The target is large ribosomal subunit protein bL27c.

Target sequence: MAHKKGSGSTKNGRDSRSKRLGIKKYGGQTVKSGNIIIRQRGMKFKAGLNTKSGKDDTLFATANGIVFFKKRKNKPTTVDIILS

Starting binder sequence: SSEAVKEILALLTPEERAIFEEKYAEAQALYAKVPGLTPERKAKATLEQAVGNLDVYALEAKSKDKKLAKTYERVAKKAEKVLFKRYPGDDDQ

Here is the predicted structure of the unmutated complex.
């Protein structure tokens, strides 16, 4: 290992913003079981076919397939995984 | 399907049309691979996917580019108005 390390210069230890929320997979992308699709706070998107929500409202795939979003009237958009 | 798309495009500015057309074409390609759907169900599902994916892009953009996020939101709102007018179904509950 190079002997000069800058690892101690990170004083921003508060990088929770990048971890809190985010789209990890978009419609049309391929996923495997266990892949995270959406990190969210609250159920802005709802788990549909072959998708489950975790305790923190994270949506993850429970099967291998392709991500589909389905817009619904007056309901959260549903995330489905369709087996290919 | 093509009538719904024409109606949506009539509500959109040129910039918004480019965005909607991209997302709609992506959705068409996805549903071209899905067998067993009637033309009506395929048309509805394609629009649902396109609008739902726009909501995803709007959410992703919100922290990076508020102007772009608002543009995605406007396109999604205009498109969903037509979607639910033409395919009201049981979603009115």
């Amino acid at each position: 290992m190079a002997h000069k390390k800058g690892s101690g210069s990170t004083k921003n230890g508060r990088d929770s913003r990048s971890k809190r929320l985010g789209i990890k997979k978009y419609g049309g992308q391929t996923v495997k079981s266990g892949n995270i699709i959406i990190r969210q706070r609250g159920m802005k998107f709802k788990a549909g076919l072959n998708t489950k929500s975790g305790k923190d409202d994270t949506l993850f795939a429970t099967a291998n397939g392709i991500v589909f979003f389905k817009k619904r009237k007056n309901k959260p958009t549903t995330v489905d995984i369709i087996l290919s | 399907s093509s009538e719904a798309v024409k109606e949506i495009l009539a509500l959109l500015t040129p910039e918004e049309r480019a965005i909607f057309e991209e997302k709609y074409a992506e959705a068409q390609a996805l549903y071209a691979k899905v067998p067993g759907l009637t033309p009506e169900r395929k048309a509805k599902a394609t629009l649902e996917q396109a609008v739902g994916n726009l909501d995803v892009y709007a959410l992703e953009a919100k922290s990076k580019d508020k102007k772009l996020a608002k543009t995605y939101e406007r396109v999604a709102k205009k498109a969903e108005k037509v979607l639910f007018k033409r395919y009201p179904g049981d979603d009115d509950q």

Every structure and outcome here reflects how a computer model sees the interface, and none comes from a laboratory measurement.

The first variant, N53L with E60Y, is expected to weaken the complex. In the starting design, the binder's Asn53 and Glu60, both on helix 3, hydrogen-bond to the target's backbone at Gly27 and Ile23, respectively. Leucine and tyrosine still rest against target Phe69 and Tyr26, but both bonds disappear. Their loss probably outweighs a new hydrogen bond from binder Asp55 to target Thr77. The starting design remains the reference, the best design so far.

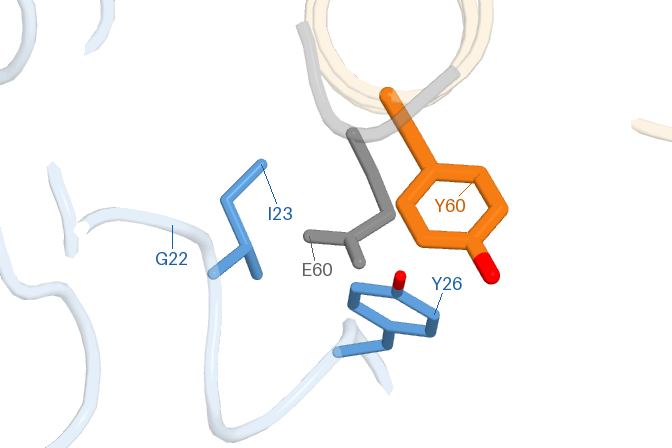
E60Y near target Gly22, Ile23 and Tyr26, with the old side chain gray, the new one orange and target residues blue. The close-ups each come from a single predicted structure, whose polar contacts are dashed; the discussion ignores those that don't recur across predictions.

In a word, the prediction for Q49R with V51H is worse, and by a wide margin. On helix 3 of the reference, Gln49 lies against target Phe68 and Phe69 and hydrogen-bonds to the Phe69 backbone, while Val51 touches target Lys71. The variant has no reliable docked arrangement, so its contacts cannot be read. Added bulk and positive charge may suit this lysine-bearing stretch poorly.

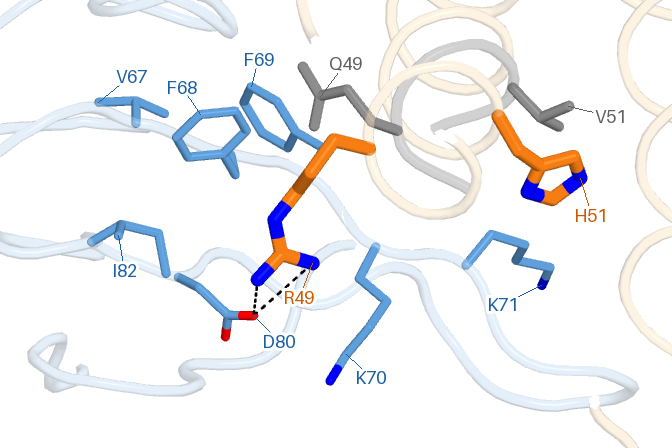
Q49R and V51H beside target residues Val67 through Lys71.

Once N53D is made, the binder is predicted to grip the target far more tightly than the reference does. Oddly, Asp53 only grazes target Gly27 and Phe69, giving up the asparagine's hydrogen bond. Binder Asp55 gains its bond to target Thr77, but that also happened in the first variant, so the contacts alone do not explain the gain. Extra negative charge may complement a target rich in lysine and arginine. This variant becomes the reference.

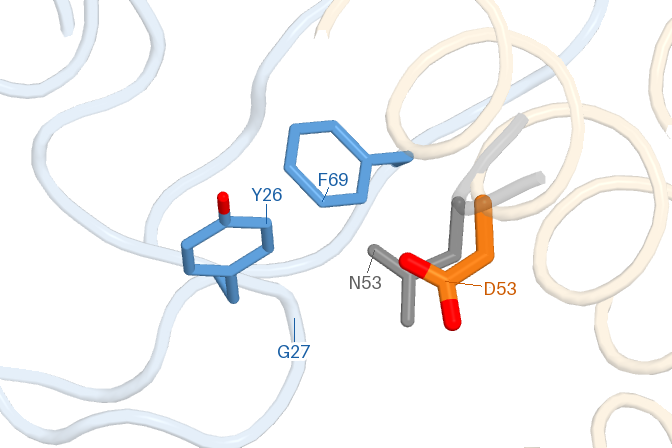
N53D with target Tyr26, Gly27 and Phe69.

The A25G variant is modelled to be about as good a binder as the reference. Position 25, on helix 2, makes no lasting contact with the target as either alanine or glycine. Glycine tends to destabilize helices, but no clear cost shows here. Ala25 stays.

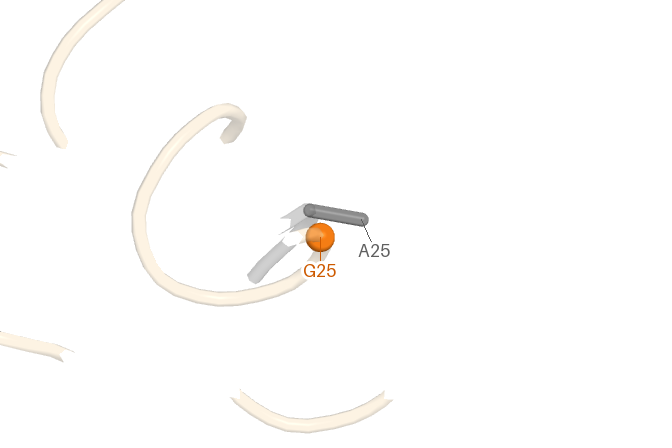
A25G, with no target residue close enough to draw.

Together, P35G and T46I make the binder bind better in the prediction. Neither loop position 35 nor position 46 on helix 3 steadily touches the target, before or after, so contacts offer no explanation. A more flexible loop or altered packing within the binder might help, but the two mutations cannot be separated. Both enter the reference.

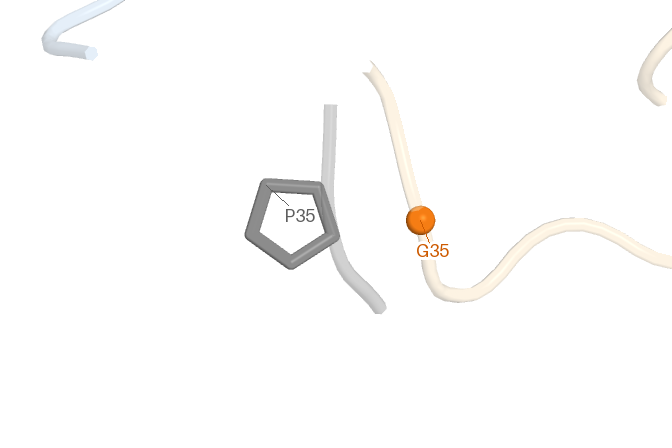
P35G, with no target residue within drawing distance.

According to the structural model, Q49F with F84Y decreases binding. Phe49 lies against target Gly27, Phe68 and Phe69, but cannot make glutamine's hydrogen bond to the Phe69 backbone. On helix 4, Phe84 had rested along target Lys71, Arg72 and Lys73; Tyr84 hydrogen-bonds to their backbone but no longer packs against Lys71, and neither does binder Leu83. New hydrogen bonds evidently need not repay what is lost. The pair is dropped.

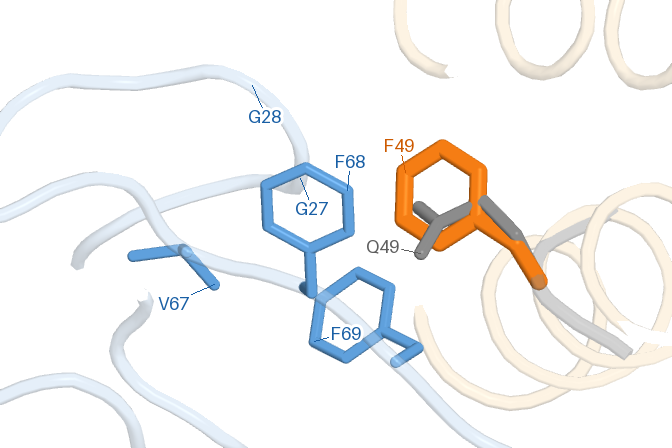
Q49F beside target Gly27, Gly28, Val67, Phe68 and Phe69.

V56L with F84T is expected to weaken the complex greatly. The binder's Val56 nestles among target Ile23, Tyr26, Phe45 and Phe69, and the longer leucine trades Tyr26 for Ile38. The small Thr84 reaches only target Lys73. Binder Glu80 also loses its salt bridge to target Lys71, and Leu83 its contact there, suggesting that helix 4 has loosened its hold.

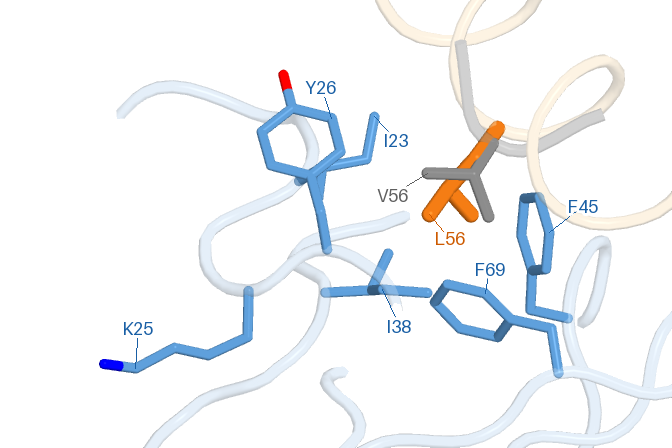
V56L among target Ile23, Tyr26, Ile38, Phe45 and Phe69.

The one-word forecast for D91A is neutral. Asp91, in the binder's tail, touches target Lys73, whereas alanine makes no persistent contact. That peripheral interaction seems to contribute little, a reminder that a visible contact can be dispensable. The reference keeps Asp91.

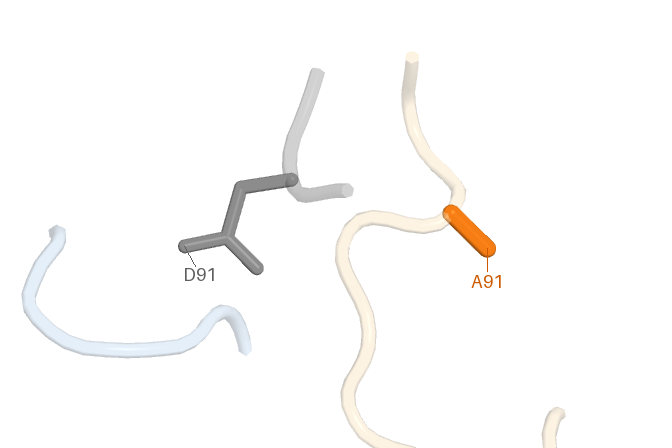
D91A, with the old binder laid onto the new pose and no target residue near enough to draw.

With L59F and R86Y in place, the binder is predicted to hold the target more tightly than the reference does. Leu59, on helix 3, touches target Ile23, Lys44 and Phe45. Phenylalanine keeps all three and extends to Gly22 and Gln40, its broad ring covering more of this surface. Position 86, on helix 4, stays clear of the target as either residue. Phe59 is therefore the likelier source of the gain, though it is not tested alone. Both mutations are carried forward.

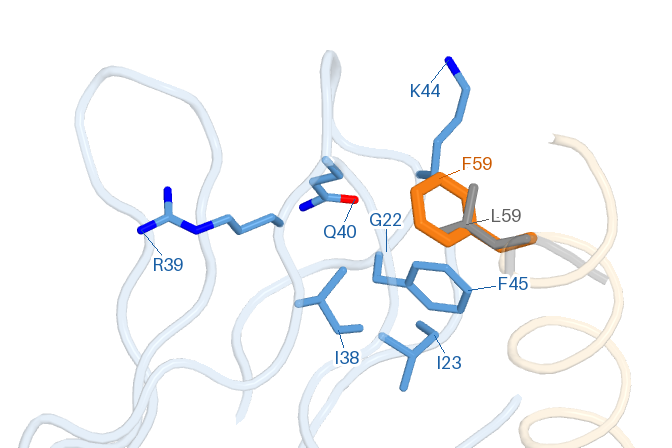
L59F with target Gly22, Ile23, Gln40, Lys44 and Phe45.

The variant carrying V34L and F84L is computed to be a poorer binder than the reference. Loop residue 34 touches target Phe68 either way. Leu84, however, reaches only Lys73 of the target's Lys71–Lys73 stretch. Binder Asp55 also loses its salt bridge to Lys71, and Asp53 its contact with target Phe69. Being hydrophobic may not be enough at 84, where a flat ring can lie along several residues.

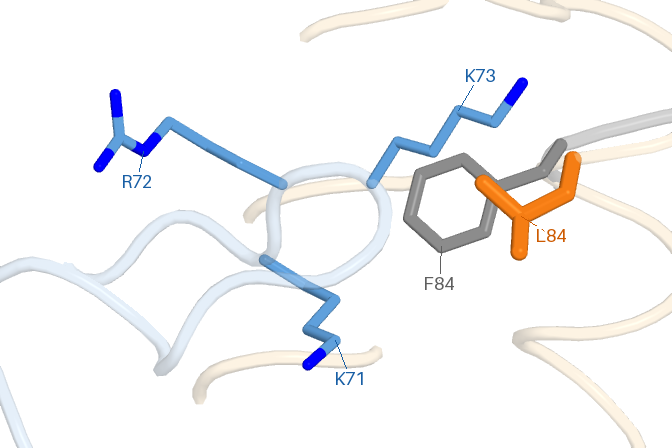
F84L beside target Lys71, Arg72 and Lys73.

D53N with D55R makes predicted binding much worse. Position 53 touches target Phe69 as either residue, though this reverses an earlier gain. Asp55, on helix 3, had lain against target Phe45, formed a salt bridge with Lys71 and hydrogen-bonded to Thr77. Arginine hardly reaches any of them, and the bridge from binder Glu80 to Lys71 breaks too. Removing two negative charges and placing a positive one beside Lys71 is a plausible cause.

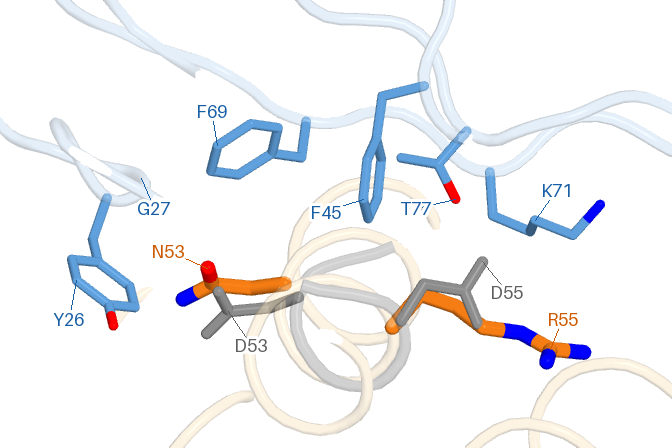
D55R and D53N with target Tyr26, Gly27, Phe45, Phe69, Lys71 and Thr77.

In the model, G52E with D91Y sharply decreases binding, and no dependable pose emerges. The binder's Gly52, on helix 3, just brushes target Phe69, Lys71 and Thr77, while Asp91 touches target Lys73. Since position 91 tolerated alanine, suspicion falls on 52: glycine's lack of a side chain may be what lets the helix sit so close.

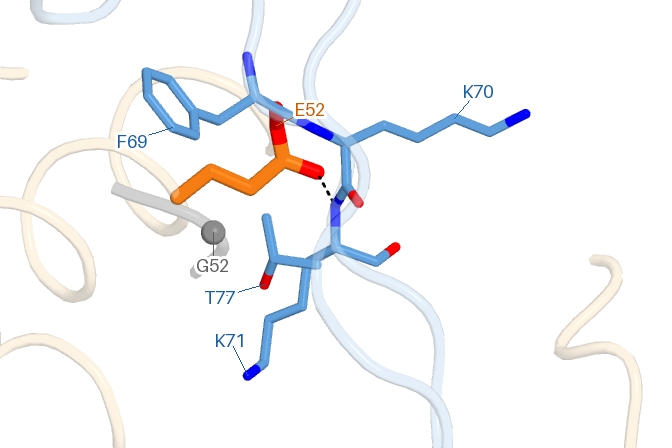
G52E near target Phe69, Lys70, Lys71 and Thr77.

F59K with F84E is expected to leave the complex much weaker. Lys59 retains only target Phe45 from the broad patch that phenylalanine covered. Glu84 forms a salt bridge with target Lys73 but lets go of Lys71 and Arg72, and binder Asp55 loses its bridge to Lys71. A new charge pair seems poor compensation for the packing of two aromatic rings.

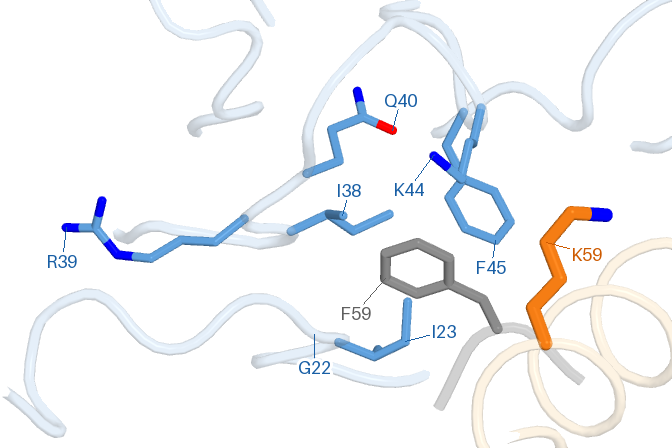
F59K with target Gly22, Ile23, Gln40, Lys44 and Phe45.

Summed up briefly, the prediction for E48S with G52Q is far worse. In the reference, Glu48 on helix 3 rests against target Lys70, and its backbone hydrogen-bonds to that of Lys71. Serine could in principle keep that bond, but the variant yields no trustworthy pose to check. Glutamine is uncharged, so if position 52 is responsible both here and with glutamate, size is a likelier problem than charge.

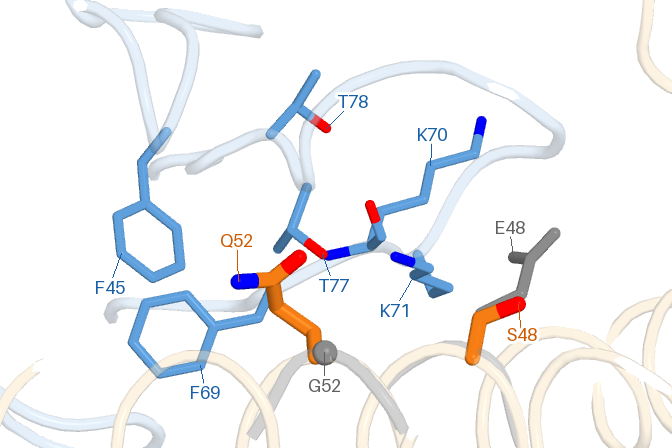
G52Q and E48S near target Phe69, Lys70, Lys71 and Thr77, with the variant laid onto the earlier design's pose.

After D55R and V56I, the modelled grip is far looser than that of the reference. Ile56 keeps valine's contacts with target Ile23, Tyr26, Phe45 and Phe69. Arg55 again scarcely touches target Phe45, Lys71 and Thr77, and binder Glu80 again loses its salt bridge to Lys71. The same damage with a different partner mutation points toward the arginine.

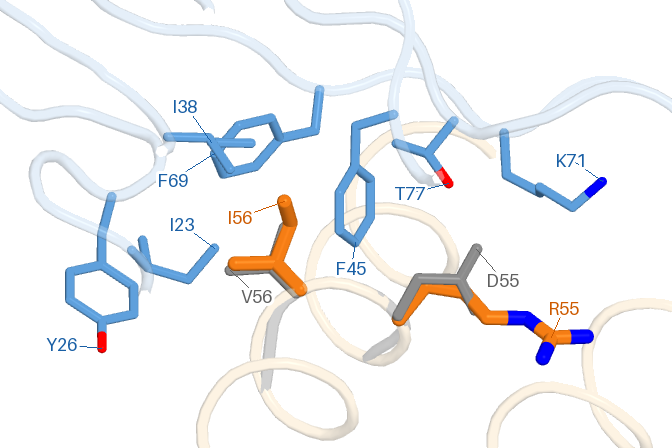
V56I and D55R with target Ile23, Tyr26, Phe45, Phe69, Lys71 and Thr77.

The D55F and F59E variant is predicted to be a worse binder than the reference. Phe55 leans on target Lys71 but can supply neither the salt bridge nor the hydrogen bond to Thr77. Glu59 holds on to target Lys44 and Phe45 while losing Gly22, Ile23 and Gln40. The decline is milder than in the Arg55 variants, perhaps because a neutral ring does not repel Lys71.

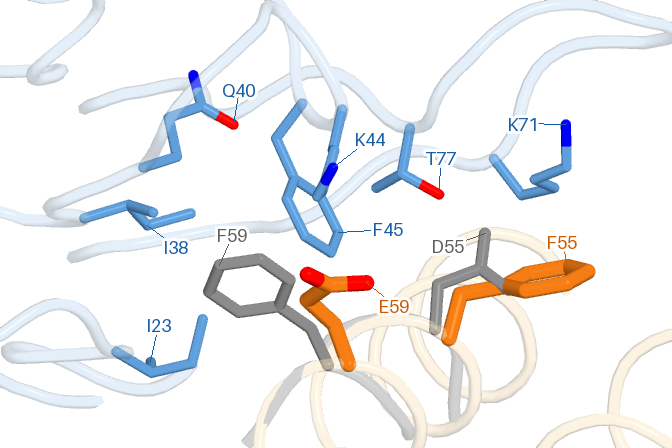
F59E and D55F with target Ile23, Gln40, Lys44, Phe45, Lys71 and Thr77.

G52K with V56I makes the binder bind far less well in the calculation, leaving no credible docked structure. Ile56 previously preserved its contacts with the target's hydrophobic cluster, which implicates Lys52. Negative, neutral and positive side chains at 52 have now all accompanied loss of the pose, consistent with a lack of room beside target Phe69, Lys71 and Thr77.

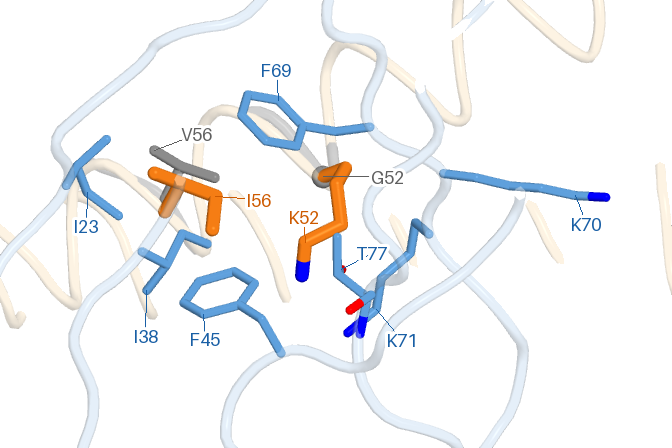
V56I and G52K near target Phe45, Phe69, Lys71 and Thr77, with the variant laid onto the earlier design's pose.

According to the model, D55R with V56F greatly reduces binding, and the binder finds no well-defined position. Earlier Arg55 variants still docked, so phenylalanine may add a further problem by overfilling the space that Val56 occupies among target Ile23, Tyr26, Phe45 and Phe69. The reference stands.

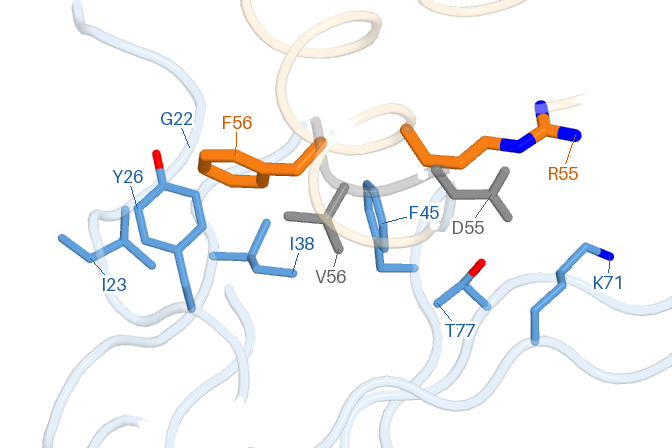
V56F and D55R with target Ile23, Tyr26, Phe45, Lys71 and Thr77.

The best design overall carries P35G, T46I, N53D, L59F and R86Y. It is predicted to bind far better than the starting design, with a confidently modelled interface.

Final binder sequence: SSEAVKEILALLTPEERAIFEEKYAEAQALYAKVGGLTPERKAKAILEQAVGDLDVYAFEAKSKDKKLAKTYERVAKKAEKVLFKYYPGDDDQ

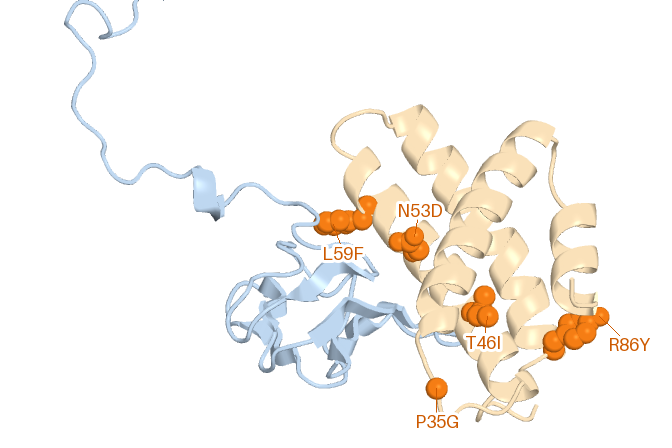
The final complex, with the target pale blue, the binder pale orange and side chains that differ from the start shown as orange spheres.

The predictions favor a binder that combines close hydrophobic packing with well-placed negative charge, though most of this evidence comes from paired mutations. Helix 3 carries much of the interface. It suits a compact valine at 56 among target Ile23, Tyr26, Phe45 and Phe69, a broad phenylalanine at 59, and glycine at 52, where room appears scarce. Binder Glu48, Gln49 and Glu60 provide hydrogen bonds to the target's backbone, while Leu30, Tyr31 and Val34 cover target Phe68.

Aspartate at 53 is the clearest individual preference. Target Lys71 appears best served by the binder's acidic Asp55 and Glu80, with Phe84 lying along the Lys71–Lys73 stretch. The predictions argue against long side chains at 52, positive charge at 55, a bulky ring at 56, charged residues at 59, replacing Phe84, and trading hydrogen bonds to the target's backbone for extra hydrophobic bulk.